# Designing a minibinder against CheW

The target is the bacterial chemotaxis protein CheW.

Target sequence: MAPSTGSPLQPSSPSAGSPASPSRPFFEYLAVRAGEQWFAVDVQATVEIRGPETFDRPGSEGRLTLTVRENALRVVDLRRLSGLTPFTYTCPAMALVRAGMDVIGLAVDEVGDIESVPRKQLRADNPLGYVFCSQSIAMPDKREIPLIDPMLLIAA

Starting binder sequence: PPVRIASVSFPEPIRRIGDNENGRGRYEVLLVIDVLAAERVSPAELRAAVAESASHFGRSFARVLLEAADSYEGEARVEFRGTIDAR

Structure prediction before any mutation:
Amino acid sequence: MAPSTGSPLQPSSPSAGSPASPSRPFFEYLAVRAGEQWFAVDVQATVEIRGPETFDRPGSEGRLTLTVRENALRVVDLRRLSGLTPFTYTCPAMALVRAGMDVIGLAVDEVGDIESVPRKQLRADNPLGYVFCSQSIAMPDKREIPLIDPMLLIAA
Amino acid sequence: PPVRIASVSFPEPIRRIGDNENGRGRYEVLLVIDVLAAERVSPAELRAAVAESASHFGRSFARVLLEAADSYEGEARVEFRGTIDAR
């Protein structure tokens, strides 16, 4: 007697009580400002946020540094890189950002909120032409937000 | 002011745990907060410092920093695991 045709299903055995909904693919960034221009930094590359800082006194080489917990970190002035009047002695805010094996201090006018966008809004272009950016975020309101590449900050 | 939040750091990657009411992400985060003060700080004083510092750390962090202040015991460095909402 042949059994009835029925394809056996090979169901996955989910864990009891586990919701199965996958996360939507998103890009999370920290907003930072120099002058009137907002930039994005991958939040996963952001190590620390600091308020107002006074830079270390320049050494013989004149390099900007900030000593954090007895470690001197290189400081990159986002105003200077953006073609604006640079900071001199102080900045109102700083984001510590991972660039490869280094952590650098990104001096900015303001640290904003964490934002989340669908990854499809990321573009492999640089419409505003900043040398420290290679991607941008296309916003629904037609704004384009340049995405800072931390490795390009240390080359600059 | 005699009490200031010197820094907020994220020793672990933030992790998306769901959507908030606006459909943006809700994230679990471990914060390390360095508190700068000349004297011992009460929870009320830390809460006031958080409110004054909100423009320096973005509003995404304000709620979780207030939650950390509620459990604060006067230490100069606070570890607090909480949630933040993306905008």

All structures and outcomes here are computed predictions, not measurements.

## Trial 1: tyrosine 27 to lysine

Binder Tyr27, in strand 3, rests against CheW's Glu28 and hydrogen-bonds to it. How does a positive charge fare here?

Result: Predicted binding is reduced, and the starting design stays. Lys27 forms a salt bridge with Glu28, but binder Ser60 loses its packing against CheW's Asp113. The charge pair apparently cannot replace the aromatic ring.

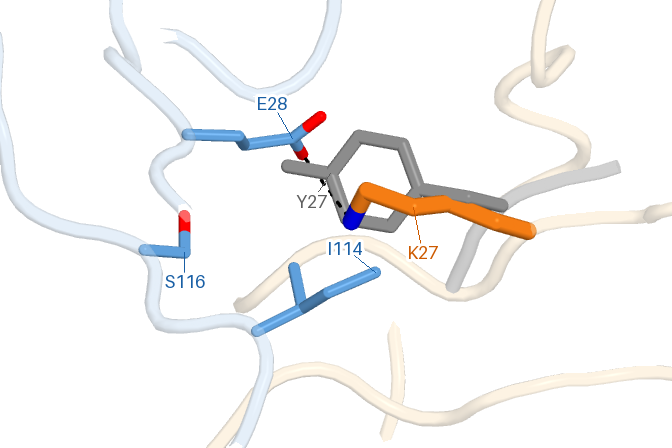
Tyrosine 27 (gray) to lysine (orange), with CheW's Glu28, Ile114 and Ser116 in blue. Here and below, any dashes link polar atoms that lie close in one sampled model; the text follows the consensus of the predictions, so the two can differ.

## Trial 2: serine 9 to leucine

Binder Ser9, in strand 1, lies against CheW's Glu48. What does a larger, nonpolar side chain do?

Result: The design ranks lower and is dropped. Leu9 still meets Glu48, while binder Ile14 and Ser60 lose packing contacts. Leucine may be a poor match for a charged neighbor.

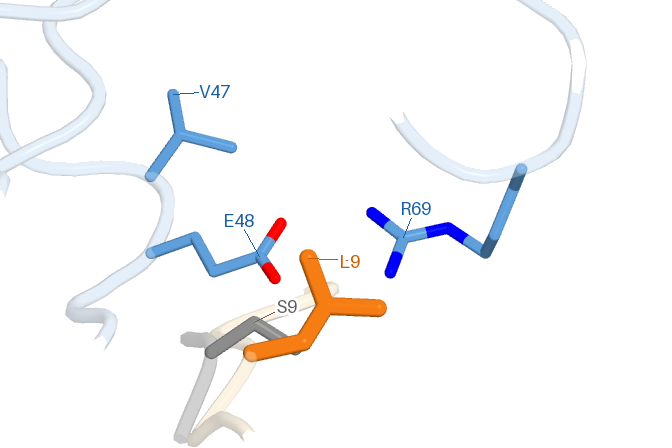
Serine 9 to leucine, with CheW's Val47, Glu48 and Arg69.

## Trial 3: valine 8 to histidine, histidine 56 to leucine, phenylalanine 57 to isoleucine

In the binder, Val8 pairs backbones with CheW's Ile49, His56 in helix 1 touches CheW's Gly51 and Pro52, and loop residue Phe57 touches CheW's Ile49 and Arg50. What follows from replacing all three?

Result: Predicted binding is improved, making this the best design so far. The binder shifts: Leu56 forms a backbone hydrogen bond with CheW's Val111, and binder Phe10 now pairs with Ile49. His8 and Ile57 only graze the target. The new alignment may explain the gain, though no single mutation can be credited.

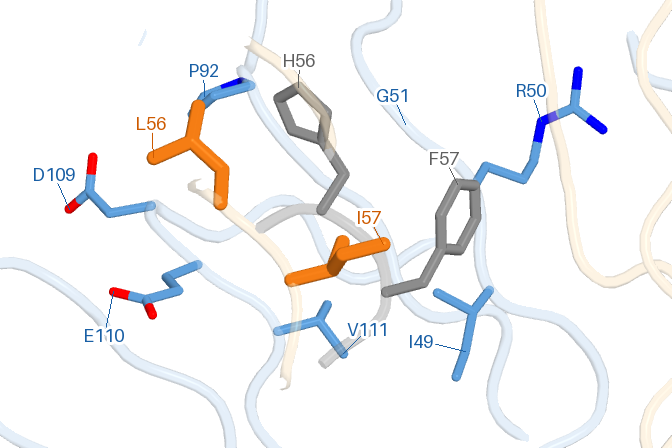
Histidine 56 to leucine and phenylalanine 57 to isoleucine, with CheW's Ile49, Arg50, Glu110 and Val111.

## Trial 4: phenylalanine 10 to arginine, phenylalanine 61 to threonine, alanine 86 to valine

Binder Phe10 and Phe61 both contact CheW's Ile49, and Phe61 also reaches its Leu30 and Ile114. Binder Ala86 meets CheW's Glu28 and Ile114. How do these substitutions rank?

Result: They rank far lower and are discarded. The binder moves, Arg10 has no lasting contact, and Thr61 merely brushes Ile49, although Val86 adds CheW's Glu115. Removing two rings from a hydrophobic patch is a likely cause.

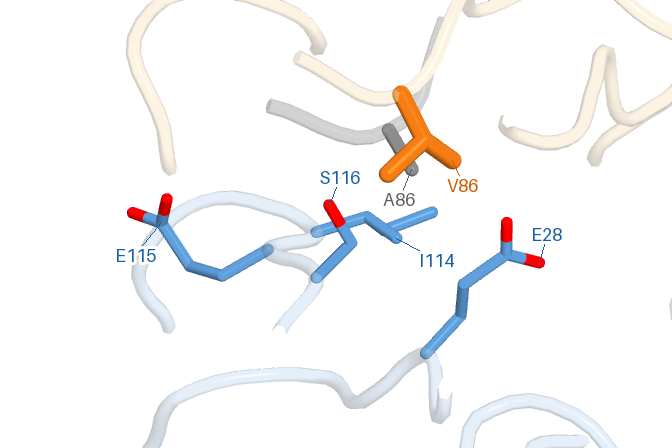
Alanine 86 to valine, with CheW's Glu28, Ile114 and Glu115.

## Trial 5: proline 13 to methionine, isoleucine 14 to methionine, arginine 87 to lysine

Binder loop residue Pro13 skims CheW's Thr46 and Val47, while Ile14 contacts CheW's Val43, Thr46, Ile49 and Ile114. The binder's terminal Arg87 forms salt bridges with CheW's Asp113 and Glu115. What do two methionines and a lysine change?

Result: Predicted binding is greatly reduced, so none is kept. Met13 gains a backbone bond to Val47, but Met14 misses Ile114, and Lys87 keeps both salt bridges while losing packing against Glu115. A floppier loop or looser terminal fit could be responsible.

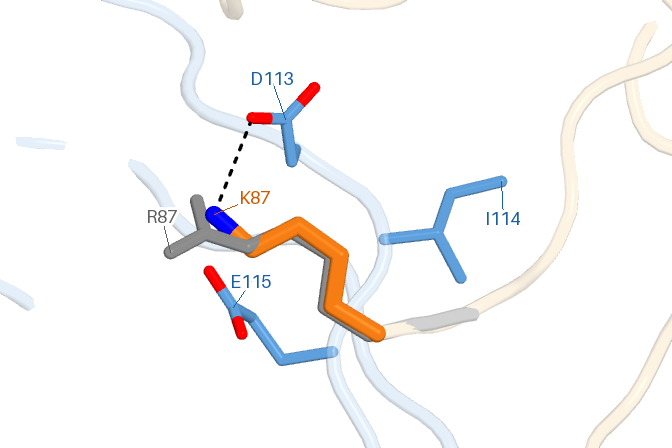
Arginine 87 to lysine, with CheW's Asp113, Ile114 and Glu115.

## Trial 6: phenylalanine 61 to tyrosine

Binder Phe61, in helix 2, sits against CheW's Leu30, Ile49 and Ile114. What does an added hydroxyl do?

Result: It is predicted to impair binding, and phenylalanine stays. Tyr61 retains only Ile49, and two hydrogen bonds to CheW's Ser116 disappear. This nonpolar patch probably accommodates a hydroxyl poorly.

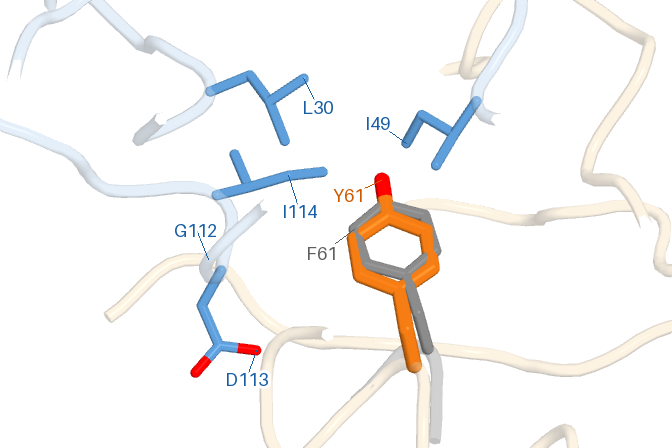
Phenylalanine 61 to tyrosine, with CheW's Leu30, Ile49 and Ile114.

## Trial 7: isoleucine 14 to proline

Binder Ile14 touches CheW's Val43, Thr46, Ile49 and Ile114. How does a smaller, rigid residue fare in this loop?

Result: The design ranks higher and becomes the best design so far. Pro14 keeps only Ile114, but binder Pro13 settles against CheW's Val47, and binder Phe61 against CheW's Asp113. Proline may hold the loop in a favorable shape.

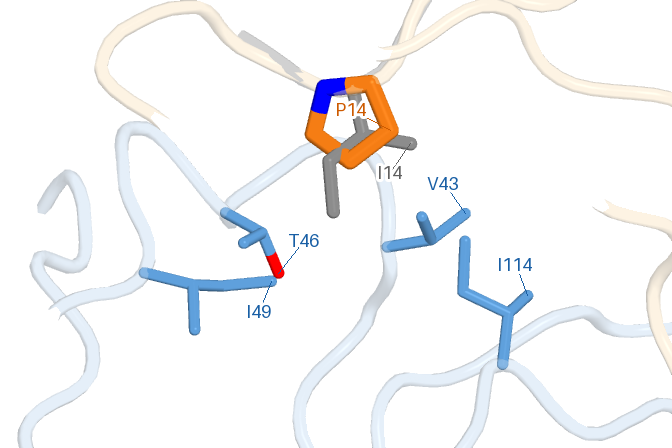
Isoleucine 14 to proline, with CheW's Val43, Thr46, Ile49 and Ile114.

## Trial 8: arginine 24 to phenylalanine, leucine 56 to arginine, arginine 59 to tyrosine

Binder Arg24, in strand 3, touches CheW's Phe26 and hydrogen-bonds to its Ser116. The backbones of binder Leu56 and Arg59 bond to CheW's Val111 and Asp113, respectively. What happens when the charges are rearranged?

Result: The set ranks far lower and is dropped. Phe24 loses the hydrogen bond, Tyr59 has no stable contact, and Arg56 sits near CheW's Arg33. Charge repulsion plausibly compounds the lost bonds.

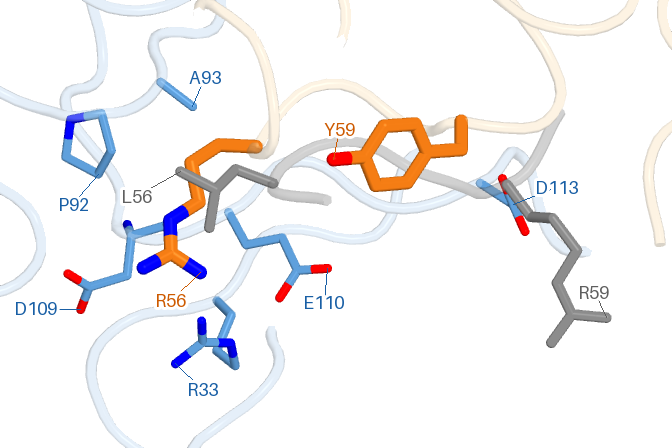
Leucine 56 to arginine and arginine 59 to tyrosine, with CheW's Arg33, Glu110 and Asp113.

## Trial 9: arginine 59 to proline

Binder Arg59, in helix 2, bonds to CheW's Asp113 through its backbone. What does proline, which lacks a backbone NH, do?

Result: Predicted binding is essentially unchanged, and arginine stays. Pro59 only grazes Asp113, but binder Ser60 gains a hydrogen bond to it, perhaps compensating.

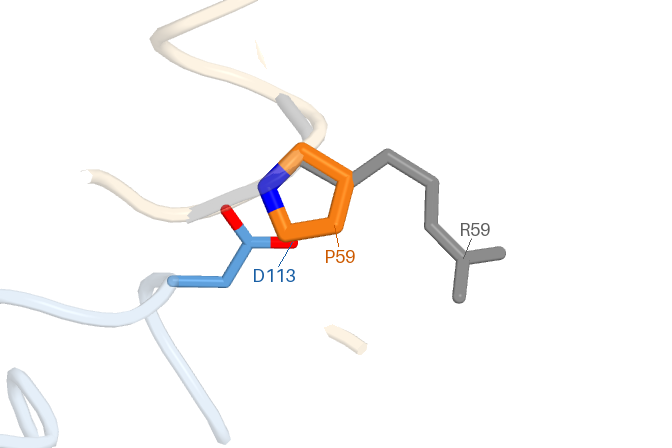
Arginine 59 to proline, with CheW's Asp113.

## Trial 10: arginine 24 to serine, glycine 25 to tyrosine, tyrosine 27 to arginine

Binder Arg24 contacts CheW's Phe26 and Ser116. Binder Gly25 and Tyr27 hydrogen-bond to CheW's Glu28, and Tyr27 also touches its Val43 and Ile114. How does this altered strand fare?

Result: Predicted binding is reduced, and the mutations are dropped. Ser24 loses contact, while Tyr25 leans on Glu28. Arg27 forms a salt bridge with Glu28 as binder Arg16 loses its own. Giving up Tyr27's hydrophobic contacts may contribute.

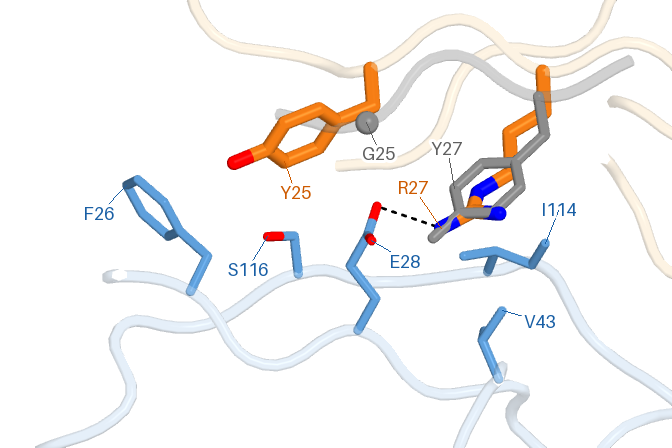
Tyrosine 27 to arginine and glycine 25 to tyrosine, with CheW's Phe26, Glu28, Val43 and Ile114.

## Trial 11: phenylalanine 10 to tyrosine

Binder Phe10, in strand 1, lies against CheW's Ile49 and pairs with its backbone. Does a hydroxyl matter here?

Result: The design ranks about the same, so phenylalanine remains. Tyr10 makes the same contacts, suggesting that this site has room for a hydroxyl.

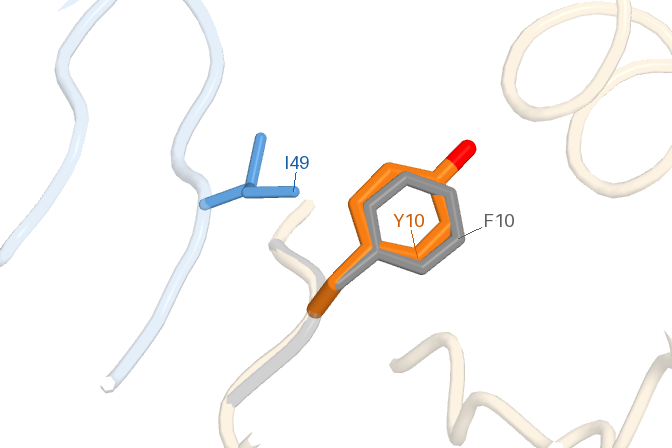
Phenylalanine 10 to tyrosine, with CheW's Ile49.

## Trial 12: phenylalanine 10 to tryptophan, proline 14 to methionine, arginine 24 to tryptophan

Binder Phe10 meets CheW's Ile49, Pro14 its Ile114, and Arg24 its Phe26 and Ser116. What does extra bulk do?

Result: It is predicted to impair binding sharply and is not retained. The binder shifts, with Trp10 pairing to CheW's Val47 as Phe10 does in the starting design. Met14 keeps Ile114, but Trp24 has no lasting contact. The larger residues may undo the strand alignment gained in trial 3.

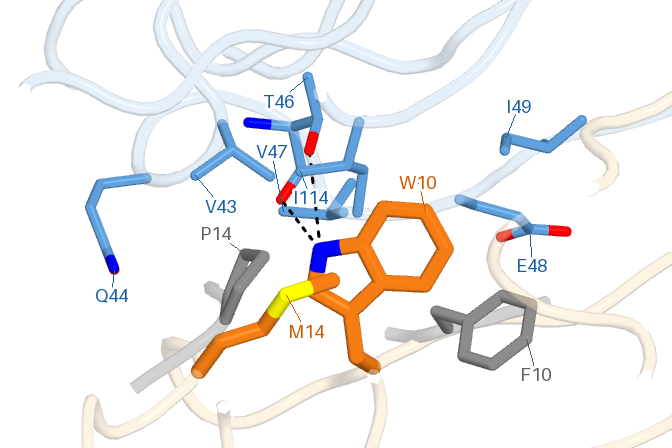
Phenylalanine 10 to tryptophan and proline 14 to methionine, with the old binder overlaid on the new pose beside CheW's Val47, Ile49 and Ile114.

## Trial 13: proline 1 to methionine, leucine 30 to glutamate, arginine 59 to proline

Binder Pro1 and Leu30 have no consistent target contact, while binder Arg59 bonds to CheW's Asp113. How does this combination rank?

Result: It ranks about level and is not adopted. Met1 reaches CheW's Pro52, Glu30 makes no contact, and binder Ser60 again bonds to Asp113 as Pro59 loosens. Lost contacts with CheW's Glu48 and Ser116 may offset the gains.

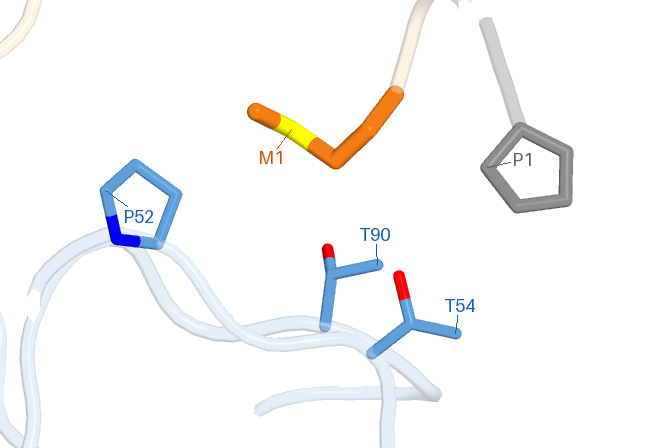
Proline 1 to methionine, with the old binder overlaid on the new pose beside CheW's Pro52, Thr54 and Thr90.

## Trial 14: proline 13 to leucine, leucine 56 to isoleucine, isoleucine 57 to leucine

Binder Pro13 touches CheW's Val47, Leu56 pairs with its Val111, and Ile57 skims its Glu110 and Val111. What do these nonpolar swaps change?

Result: Predicted binding is about unchanged, and the best design so far stands. Leu13 pairs backbones with Val47 and touches CheW's Gln44 and Thr46, while Ile56 adds CheW's Pro92. The contacts do not explain the lack of gain.

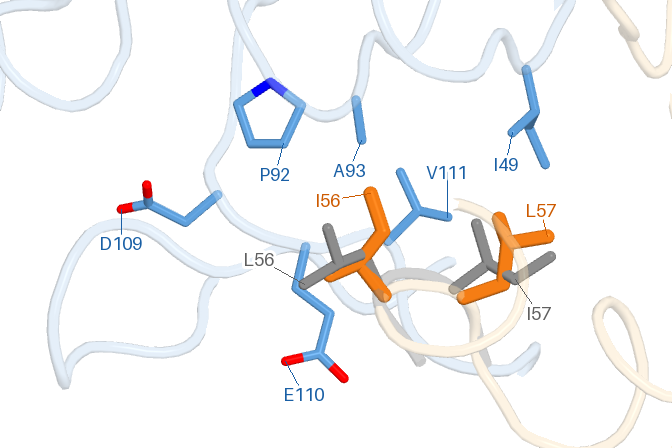
Leucine 56 to isoleucine and isoleucine 57 to leucine, with CheW's Pro92, Glu110 and Val111.

## Trial 15: aspartate 85 to alanine

Binder Asp85, in strand 4, lightly brushes CheW's Ile114. Does removing its charge matter?

Result: The ranking hardly moves, and aspartate stays. Ala85 makes the same faint contact, so this side chain probably contributes little.

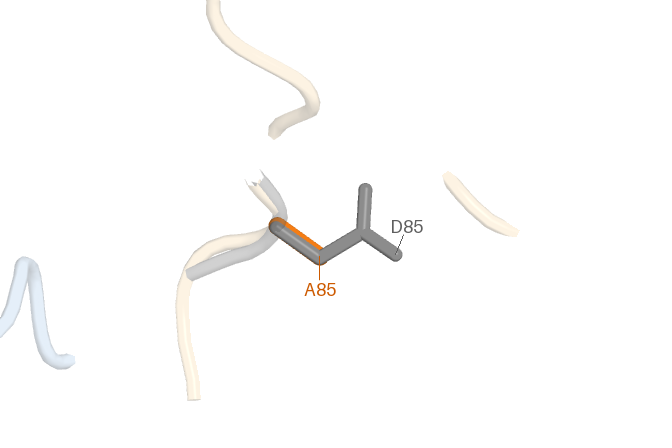
Aspartate 85 to alanine, with no CheW residue near enough to draw.

## Trial 16: proline 11 to glutamine, tyrosine 27 to aspartate, arginine 87 to lysine

Binder Pro11 touches CheW's Glu48, Tyr27 its Glu28, Val43 and Ile114, and Arg87 bridges its Asp113 and Glu115. How do these polar replacements fare?

Result: Predicted binding is greatly reduced, and the set is discarded. Gln11 keeps Glu48, but Asp27 puts a negative charge beside Glu28, and Lys87 forms neither salt bridge. Repulsion and lost contacts likely act together.

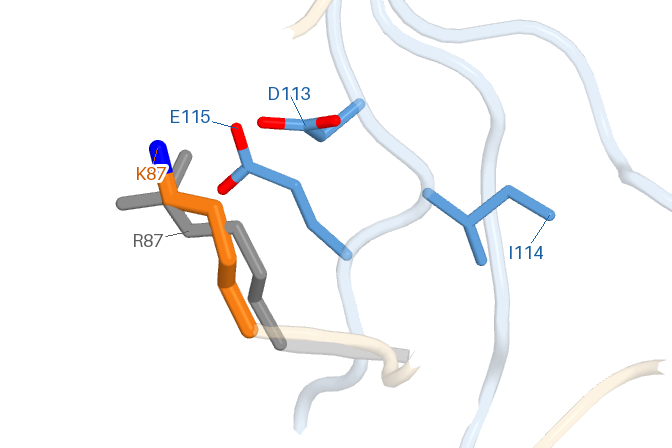
Arginine 87 to lysine, with CheW's Asp113, Ile114 and Glu115.

## The final design

The overall best comes from trial 7 and ranks far higher than the start. It carries valine 8 to histidine, isoleucine 14 to proline, histidine 56 to leucine and phenylalanine 57 to isoleucine.

Final binder sequence: PPVRIASHSFPEPPRRIGDNENGRGRYEVLLVIDVLAAERVSPAELRAAVAESASLIGRSFARVLLEAADSYEGEARVEFRGTIDAR

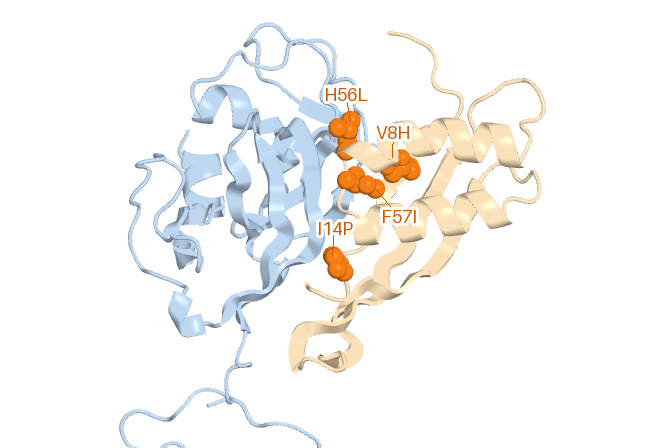
The final complex, with CheW pale blue, the binder pale orange and the mutated side chains as orange spheres.

## What CheW wants from a binder

The predictions favor backbone pairing at three sites: binder positions 8 and 10 with CheW's Gly51 and Ile49, positions 56 and 58 with its Val111 and Gly112, and position 87 with its Ile114 and Ser116.

Among binder side chains, they favor phenylalanine at 61 on the hydrophobic patch, phenylalanine or tyrosine at 10, proline at 14, and tyrosine at 27 for both packing and hydrogen bonding. Arginine appears useful at 24 and 87, although neither is tested alone. Positions 59 and 85 tolerate proline and alanine, respectively.

The predictions disfavor charge at binder position 27, a hydroxyl at 61 and leucine at 9. Combined mutations also caution against arginine at 56, and arginine or tryptophan at 10.